A binder at this site had to cover a mixed surface of strands and loops, where greasy side chains lay among polar groups. Burying the greasy parts is generally favorable, but any polar group buried with them gives up water and needs a new partner. The target was a thermonuclease family protein from Campylobacter, possibly one domain of it, and the binder was a nanobody. All structures and binding effects here were computed rather than measured, and could be mistaken.

Target sequence: MIDGDTLDILSVRGQERVRIYGIDAPELGQEFGLQSKTYLQQLVLNQKLTIFYKDKDRYDRIVARITRREEDVGKRLVSEGYAWAYWAKNYELEQMKAKEQKKGLWRAKNPKEPSKWRKANR

Starting nanobody: QVQLQESGGGLVQPGGSLRLSCAASGFTISTYNVGWFRQAPGKEREFVAASIRSRGTTNYADSVKGRFTISTDNAKNTVYLQMNSLNSGDTAVYYCAAWERRPLRGGGFVVSNYWGQGTQVTVSS

Predicted structure:
Amino acid sequence: MIDGDTLDILSVRGQERVRIYGIDAPELGQEFGLQSKTYLQQLVLNQKLTIFYKDKDRYDRIVARITRREEDVGKRLVSEGYAWAYWAKNYELEQMKAKEQKKGLWRAKNPKEPSKWRKANR
Amino acid sequence: QVQLQESGGGLVQPGGSLRLSCAASGFTISTYNVGWFRQAPGKEREFVAASIRSRGTTNYADSVKGRFTISTDNAKNTVYLQMNSLNSGDTAVYYCAAWERRPLRGGGFVVSNYWGQGTQVTVSS
Repeated sequence: MIDGDTLDILSVRGQERVRIYGIDAPELGQEFGLQSKTYLQQLVLNQKLTIFYKDKDRYDRIVARITRREEDVGKRLVSEGYAWAYWAKNYELEQMKAKEQKKGLWRAKNPKEPSKWRKANR
Repeated sequence: QVQLQESGGGLVQPGGSLRLSCAASGFTISTYNVGWFRQAPGKEREFVAASIRSRGTTNYADSVKGRFTISTDNAKNTVYLQMNSLNSGDTAVYYCAAWERRPLRGGGFVVSNYWGQGTQVTVSS
């Protein structure tokens, strides 16, 4: 487990890295980053996961939608306030509801987008 | 519920030996790839040894070849790692893992990746 939107899976040649499509979790050094990582870990560790391959990025990560017991993991993370909807499409409604209900990272007064945090911190 | 539980770690002198055990429950190890990984403080988890079911082969990291042996006892649903000629570079938390990947109709695949909680091996002095 690397952070709140990326996980490792095992293969015959070692480990492969999977980036969850459509979300952006707080970075590990960012506020709520460890909580986001921990939540994803608890959700997926030692579970059967279905991987719907979308792409491979320039860092050689699998970019994919992931389900556990047919529940969309990315949707769950955004709905519960452990990640931002990334790009304006898949999880916008879930993010709006999480903000409205002050879930997770939305309990902070002015949560910073991970992309903006990354710019400000190198 | 799926569980892997390691045991057999401890403190050992350089040149000594240990045998790690990993008991599985909630699934049958004979249908899975099984293996051992380790993580030293401040380092990423690294591969140690694996038994690959589909190929009937064993693989080892270069750093442990000739010193470590992975084995299984299917009747006990248990994976072992025999570690001989230990040196300080072998100090780490050792994790047992079991995994398989199955393609699905319609372009997905299922992964089952199970990890134990780890057992500490310390090679002192």

Numbering runs sequentially along each chain, without an antibody scheme. The nanobody began by binding mainly through its third variable loop, CDR3, whose backbone hydrogen-bonded to that of the target's Leu49 and Ile51. Its framework residues Phe37 and Trp115 rested on the target's Leu10. Each mutant was built from and compared with the current lead, the best design up to that point.

## Mutant 1: W99T, F109S and V110W

These three CDR3 swaps seemed highly unfavorable to predicted binding. The binder's Trp99 had covered the target's Leu10 and Ser11 and hydrogen-bonded to the Ser11 backbone, while Phe109 lay against target Ile9 and Ile51, and Val110 against Lys48. The mutant could not be placed reliably. Losing two aromatic rings may have mattered, but no single swap could be blamed.

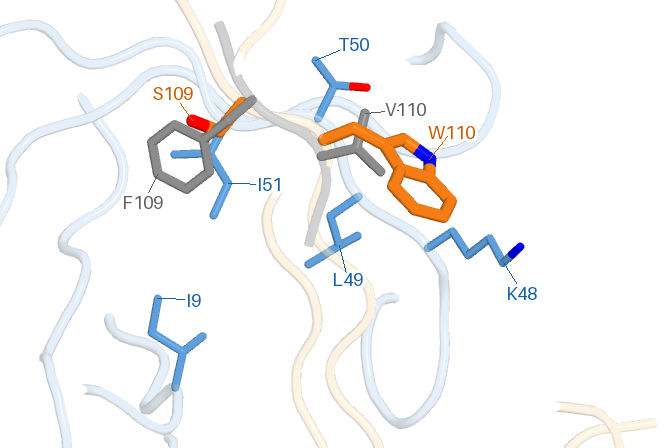
F109S and V110W are shown with target Ile9, Lys48, Leu49 and Ile51, with old side chains gray, new ones orange and target residues blue. These views use one predicted model apiece and draw its polar contacts as dashes; the text follows the consensus of the predictions, so the two can differ.

## Mutant 2: Y114L

With Y114L, the modelled interface was worse than the current lead's. Tyr114, at the end of CDR3, had rested on the target's Asn46, which leucine only grazed. The binder's Phe37 gained contact with target Gly14, but Trp99 and Asn113 lost their hydrogen bonds to the target backbone. A broad ring here may have steadied its neighbors.

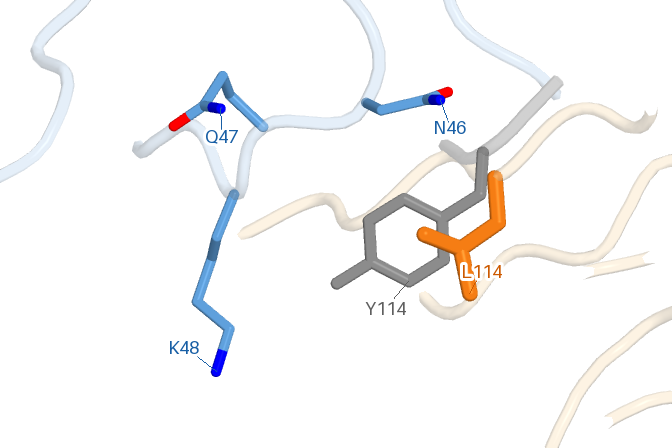
Y114L is shown with target Asn46, Gln47 and Lys48.

## Mutant 3: R101Q

The thing to know about R101Q was that it strengthened the predicted interaction. Arg101 in CDR3 had formed a salt bridge with the target's Glu16. Glutamine instead settled against target Ser11 and Val12 and hydrogen-bonded to the Val12 backbone. Exposed salt bridges often yield little because water competes for both charges, so the shorter side chain's close fit was plausibly worth more. This mutant became the current lead.

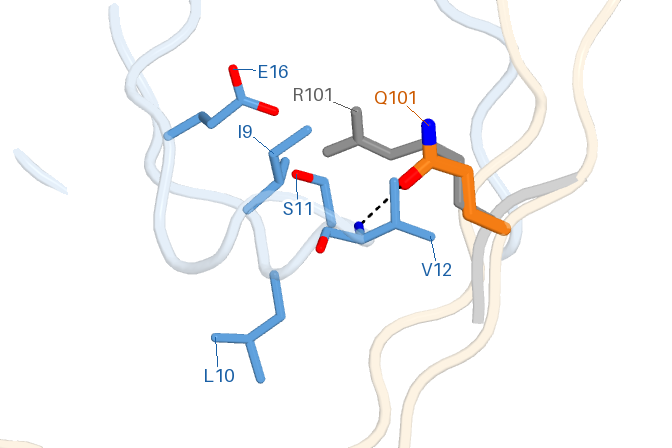
R101Q is shown with target Ser11, Val12 and Glu16.

## Mutant 4: N113F

N113F left the current lead as much the better predicted binder. Asn113 in CDR3 had touched the target's Ile9 and Leu10 and hydrogen-bonded to the Leu10 backbone. Phenylalanine kept both contacts and added target Leu49, but could not make the bond. The extra greasy contact apparently did not pay for leaving a backbone group without its partner.

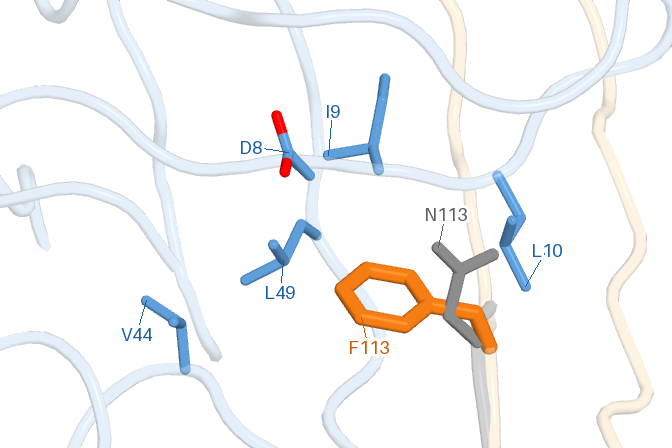
N113F is shown with target Ile9, Leu10 and Leu49.

## Mutant 5: I29L, V111L and Y114W

This trio was a predicted improvement. Position 29, in CDR1, had no lasting target contact with either side chain. At binder position 111, leucine kept the backbone bond to the target's Leu49 and the contact with Ile51, and shifted its other packing from Leu49 to Ile9, which the binder's Asn113 stopped touching. Trp114 spread across target Asn46, Gln47 and Lys48, where tyrosine had reached only Asn46.

Better coverage by the two larger side chains was a plausible cause, though neither was tested alone. All three swaps entered the current lead.

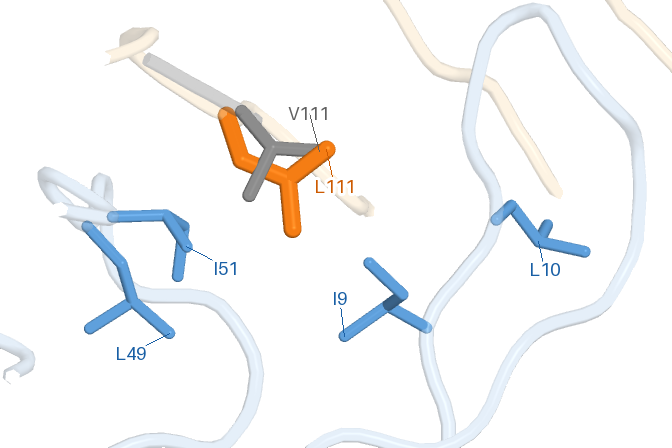
V111L is shown with target Ile9, Leu49 and Ile51.

## Mutant 6: Q101R, L111V and W114Y

In the current lead, these reversions appeared strongly unfavorable to computed binding. Arg101 returned to the target's Glu16 at the expense of Ser11 and Val12, Val111 regained packing on target Leu49, and Tyr114 withdrew to Asn46 alone. Elsewhere, the binder's Ile52 and Asn113 recovered contacts while Phe37 lost one. Only I29L now separated this mutant from the start, suggesting that the earlier gains came mainly from CDR3.

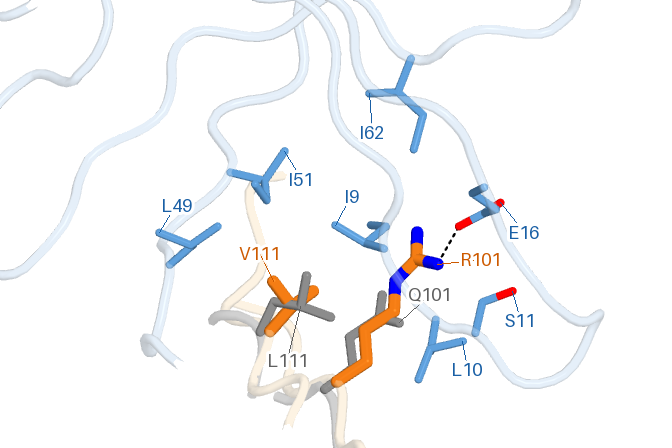
L111V and Q101R are shown with target Ile9, Ser11, Glu16, Leu49 and Ile51.

## Mutant 7: Q101E

The interface modelled for Q101E was about equal to the current lead's. Glutamate stayed against the target's Val12 and formed a salt bridge with Arg13, but lost the Ser11 contact and the bond to the Val12 backbone. The trade seemed even, hinting that a side chain of this length could serve in either way. Gln101 stayed.

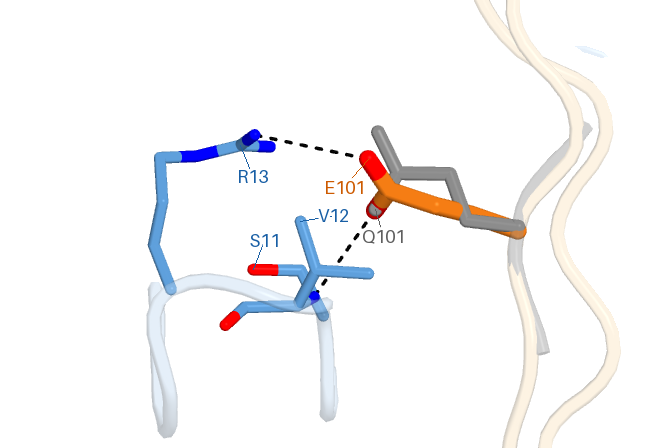
Q101E is shown with target Ser11, Val12 and Arg13.

## Mutant 8: F109I

F109I left the predicted interaction essentially alone. Isoleucine gave up the ring's packing on the target's Ile9 and Ile51 and touched Tyr53 instead. The backbone-to-backbone hydrogen bond with Ile51 survived, and may have mattered more than the exact packing partner. It was not adopted.

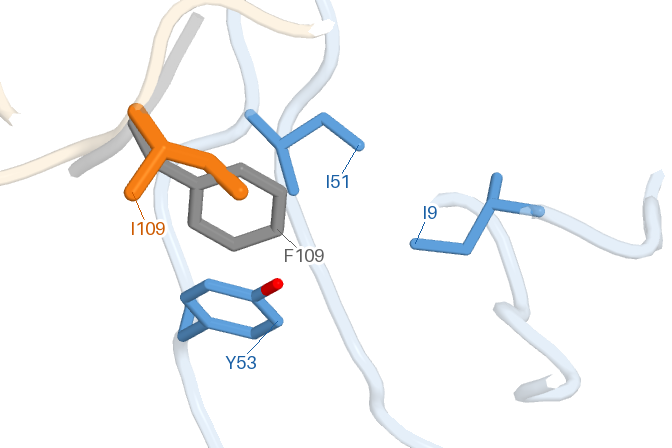
F109I is shown with target Ile9, Ile51 and Tyr53.

## Mutant 9: F109Y

With F109Y, the current lead was matched as a predicted binder. Tyrosine kept the backbone bond and the packing with the target's Ile51 but lost Ile9. Its hydroxyl found no hydrogen-bond partner on the target, and phenylalanine was retained.

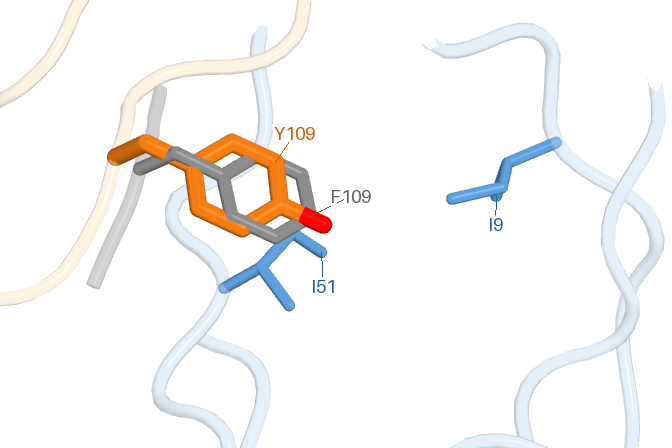
F109Y is shown with target Ile9 and Ile51.

## Mutant 10: S112F

S112F was likely a wash for predicted binding. Ser112 in CDR3 had only brushed the target's Lys48, whereas phenylalanine lay against it. Lysine's hydrocarbon stem can support a ring, but contact with such a flexible side chain may be worth little. Serine stayed.

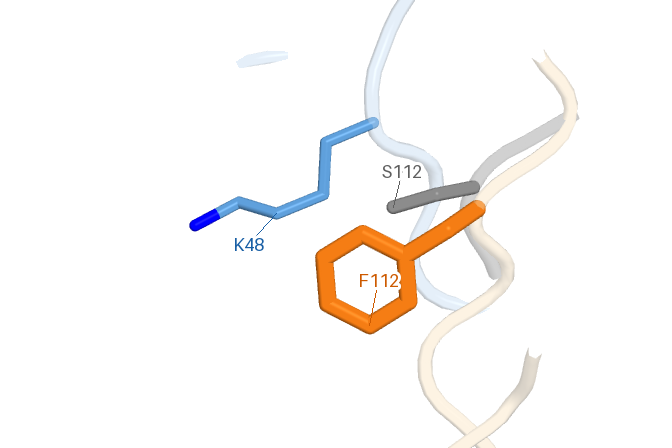
S112F is shown with target Lys48.

## Mutant 11: F109L

F109L seemed inconsequential for modelled binding. Leucine lost the packing on the target's Ile9 and Ile51, keeping only the backbone bond to Ile51. This supported the idea that the main chain did much of the work here. The current lead was unchanged.

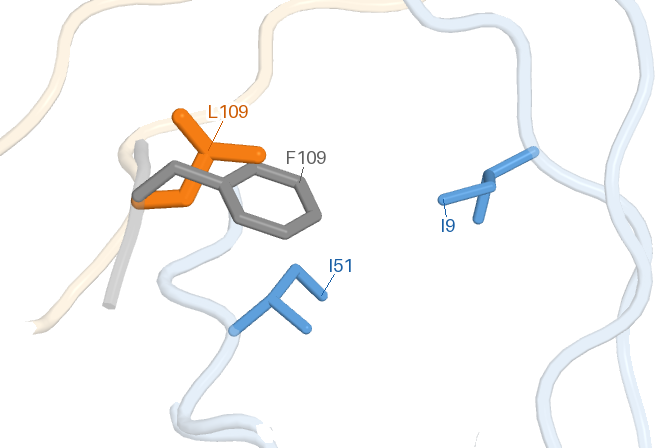
F109L is shown with target Ile9 and Ile51.

## Mutant 12: N113S

The computed interface with N113S was far worse than the current lead's. Serine hardly reached the target's Leu10 and lost asparagine's bond to its backbone. The binder's Trp99 also lost packing on target Ser11, and Trp114 on Asn46 and Gln47. New contacts from binder Arg55, Gln101 and Leu104 did not compensate. With both phenylalanine and serine faring badly, the position appeared to need asparagine's combination of reach and hydrogen bonding.

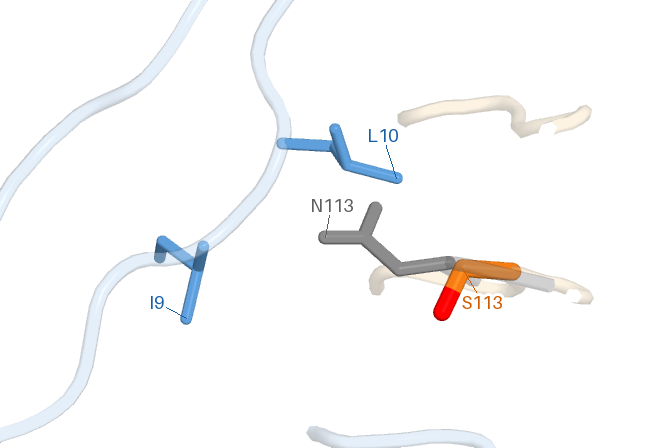
N113S is shown with target Ile9 and Leu10.

## Mutant 13: A97F, Q101F and S112D

Together, these CDR3 swaps sharply weakened the predicted interaction. Ala97 and Ser112 had been only marginally in touch with the target's Leu10 and Lys48, respectively, while Gln101 had bonded to the backbone of target Val12. No dependable bound structure emerged. Crowding near Leu10 or loss of the glutamine's bond could have contributed, but the causes could not be separated.

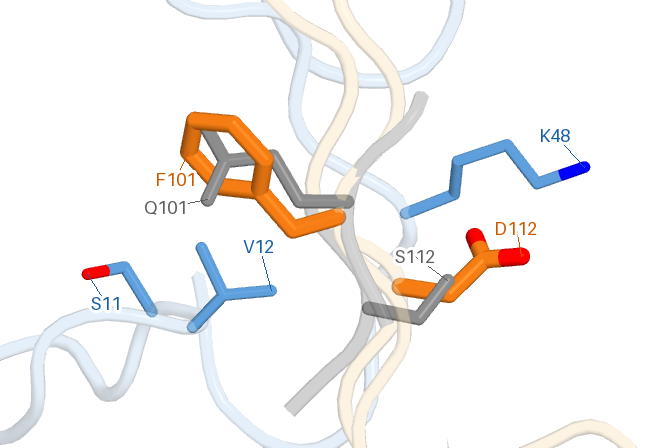
Q101F and S112D are shown with target Ser11, Val12 and Lys48.

## Mutant 14: G108D

With G108D, the current lead was outperformed as a predicted binder. Gly108 in CDR3 had made only faint contact with the target's Ile51 and Phe52. Aspartate rested on Phe52 and hydrogen-bonded to the backbone of target Tyr53. Its carboxylate suits a backbone NH, and probably added an anchor just beyond the existing backbone pairing. Replacing glycine may also have stiffened the loop. This mutant became the current lead.

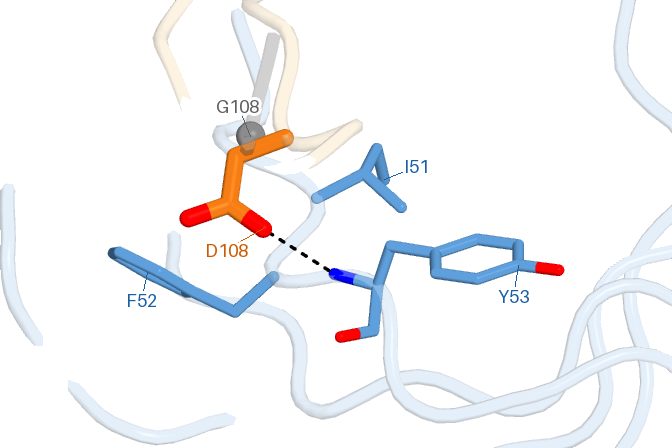
G108D is shown with target Ile51, Phe52 and Tyr53.

## Mutant 15: L104I

L104I was predicted to be a wash. Both side chains at this CDR3 position only skimmed the target's Thr50, so moving a branch point presumably changed little at the interface. Leucine stayed.

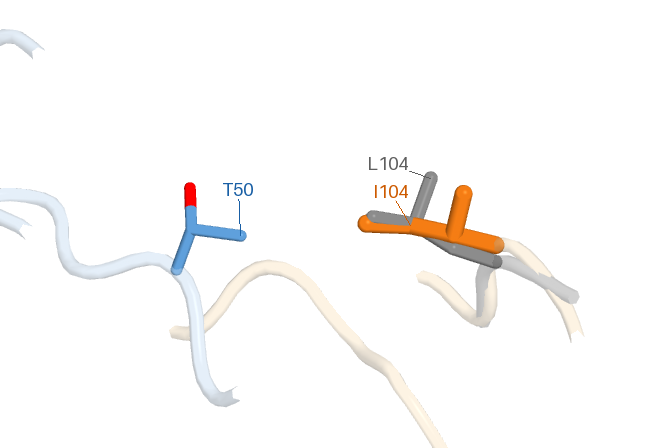
L104I is shown with target Thr50.

## Mutant 16: F109D

Placed in the current lead, F109D seemed unfavorable to predicted binding. Aspartate kept the backbone bond to the target's Ile51, and both touched and hydrogen-bonded to Tyr53, but lost the packing on Ile9 and Ile51. Leucine had lost that packing without penalty, so charge was the likelier problem. A carboxylate may have been costly beside this greasy patch, or next to the binder's own Asp108.

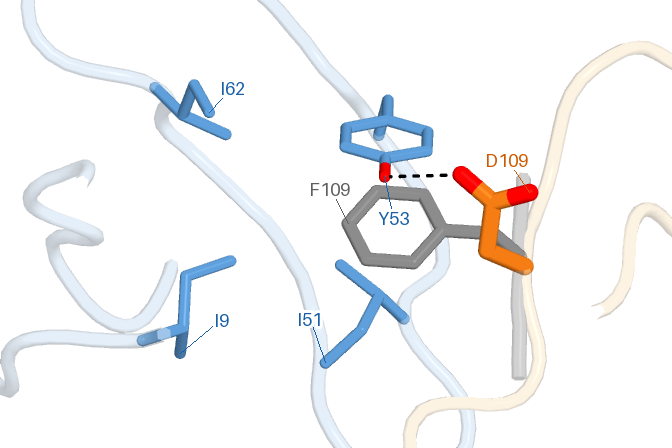
F109D is shown with target Ile9, Ile51 and Tyr53.

## Mutant 17: D108Y, S112D and W114N

Predicted binding for this combination fell far below the current lead's. It removed the carboxylate that had bonded to the target's Tyr53 and the ring that had covered Asn46 through Lys48, and added a charge near Lys48. The mutant had no trustworthy placement, so individual effects remained unknown.

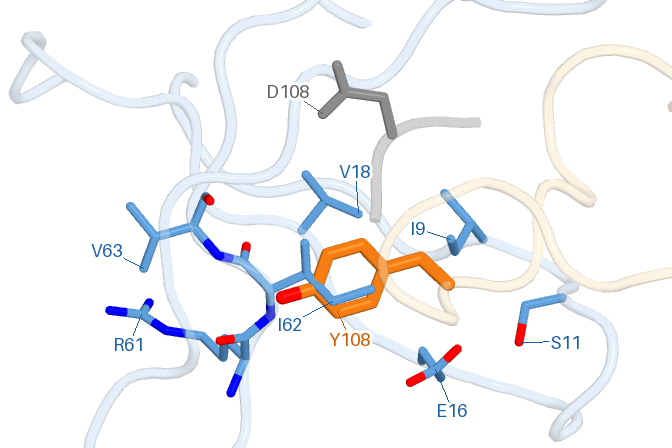
D108Y is shown with target Ile9, Arg61 and Ile62, with the mutant laid onto the earlier design's pose.

## Mutant 18: S112R

S112R left the modelled interaction about where it was. Arginine lay against the target's Lys48, which serine had scarcely reached, but brought two positive charges close together. Packing and repulsion may have cancelled, or the position may simply have mattered little, as phenylalanine had suggested. It was not kept.

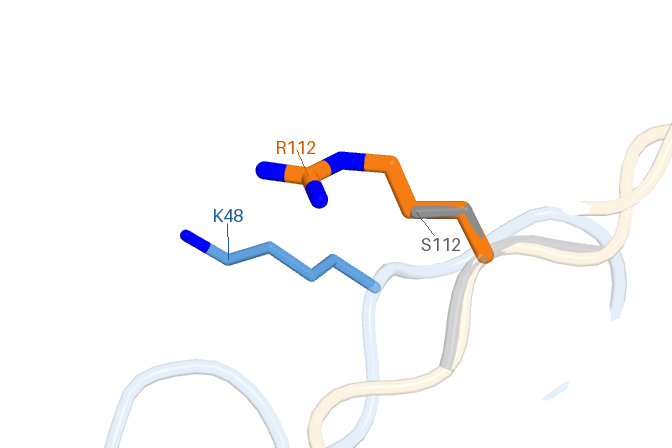
S112R is shown with target Lys48.

## What this target wants from a binder

The best design overall was mutant 14, carrying I29L, R101Q, G108D, V111L and Y114W. Its interface was confidently modelled, and its predicted binding was far better than the starting nanobody's.

Final nanobody: QVQLQESGGGLVQPGGSLRLSCAASGFTLSTYNVGWFRQAPGKEREFVAASIRSRGTTNYADSVKGRFTISTDNAKNTVYLQMNSLNSGDTAVYYCAAWEQRPLRGGDFVLSNWWGQGTQVTVSS

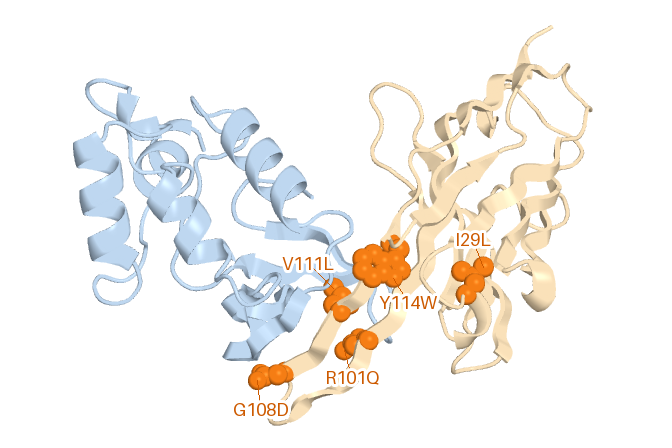
The whole final complex is shown with the target pale blue, the binder pale orange and the side chains that differ from the start as orange spheres.

The predictions favored a binder that satisfied the target's backbone. Binder positions 109 and 111 paired main chain to main chain with target Ile51 and Leu49, while Trp99, Gln101, Asp108 and Asn113 bonded to the backbone of target Ser11, Val12, Tyr53 and Leu10, respectively. Asparagine at 113 looked especially hard to replace. Position 108 preferred aspartate to glycine, and 101 did better with glutamine, or equally glutamate, than with arginine.

Around these bonds, the favored design placed Phe37, Trp99 and Trp115 over the target's Leu10, Leu111 against Ile9, and Trp114 across Asn46 through Lys48, although the swaps at 111 and 114 were never isolated. Binder position 109 accepted several aromatic or aliphatic side chains, and 104 and 112 were indifferent to the single swaps tried. The predictions argued against giving up the hydrogen bond at 113, shrinking the ring at 114 to leucine, or putting a negative charge at 109.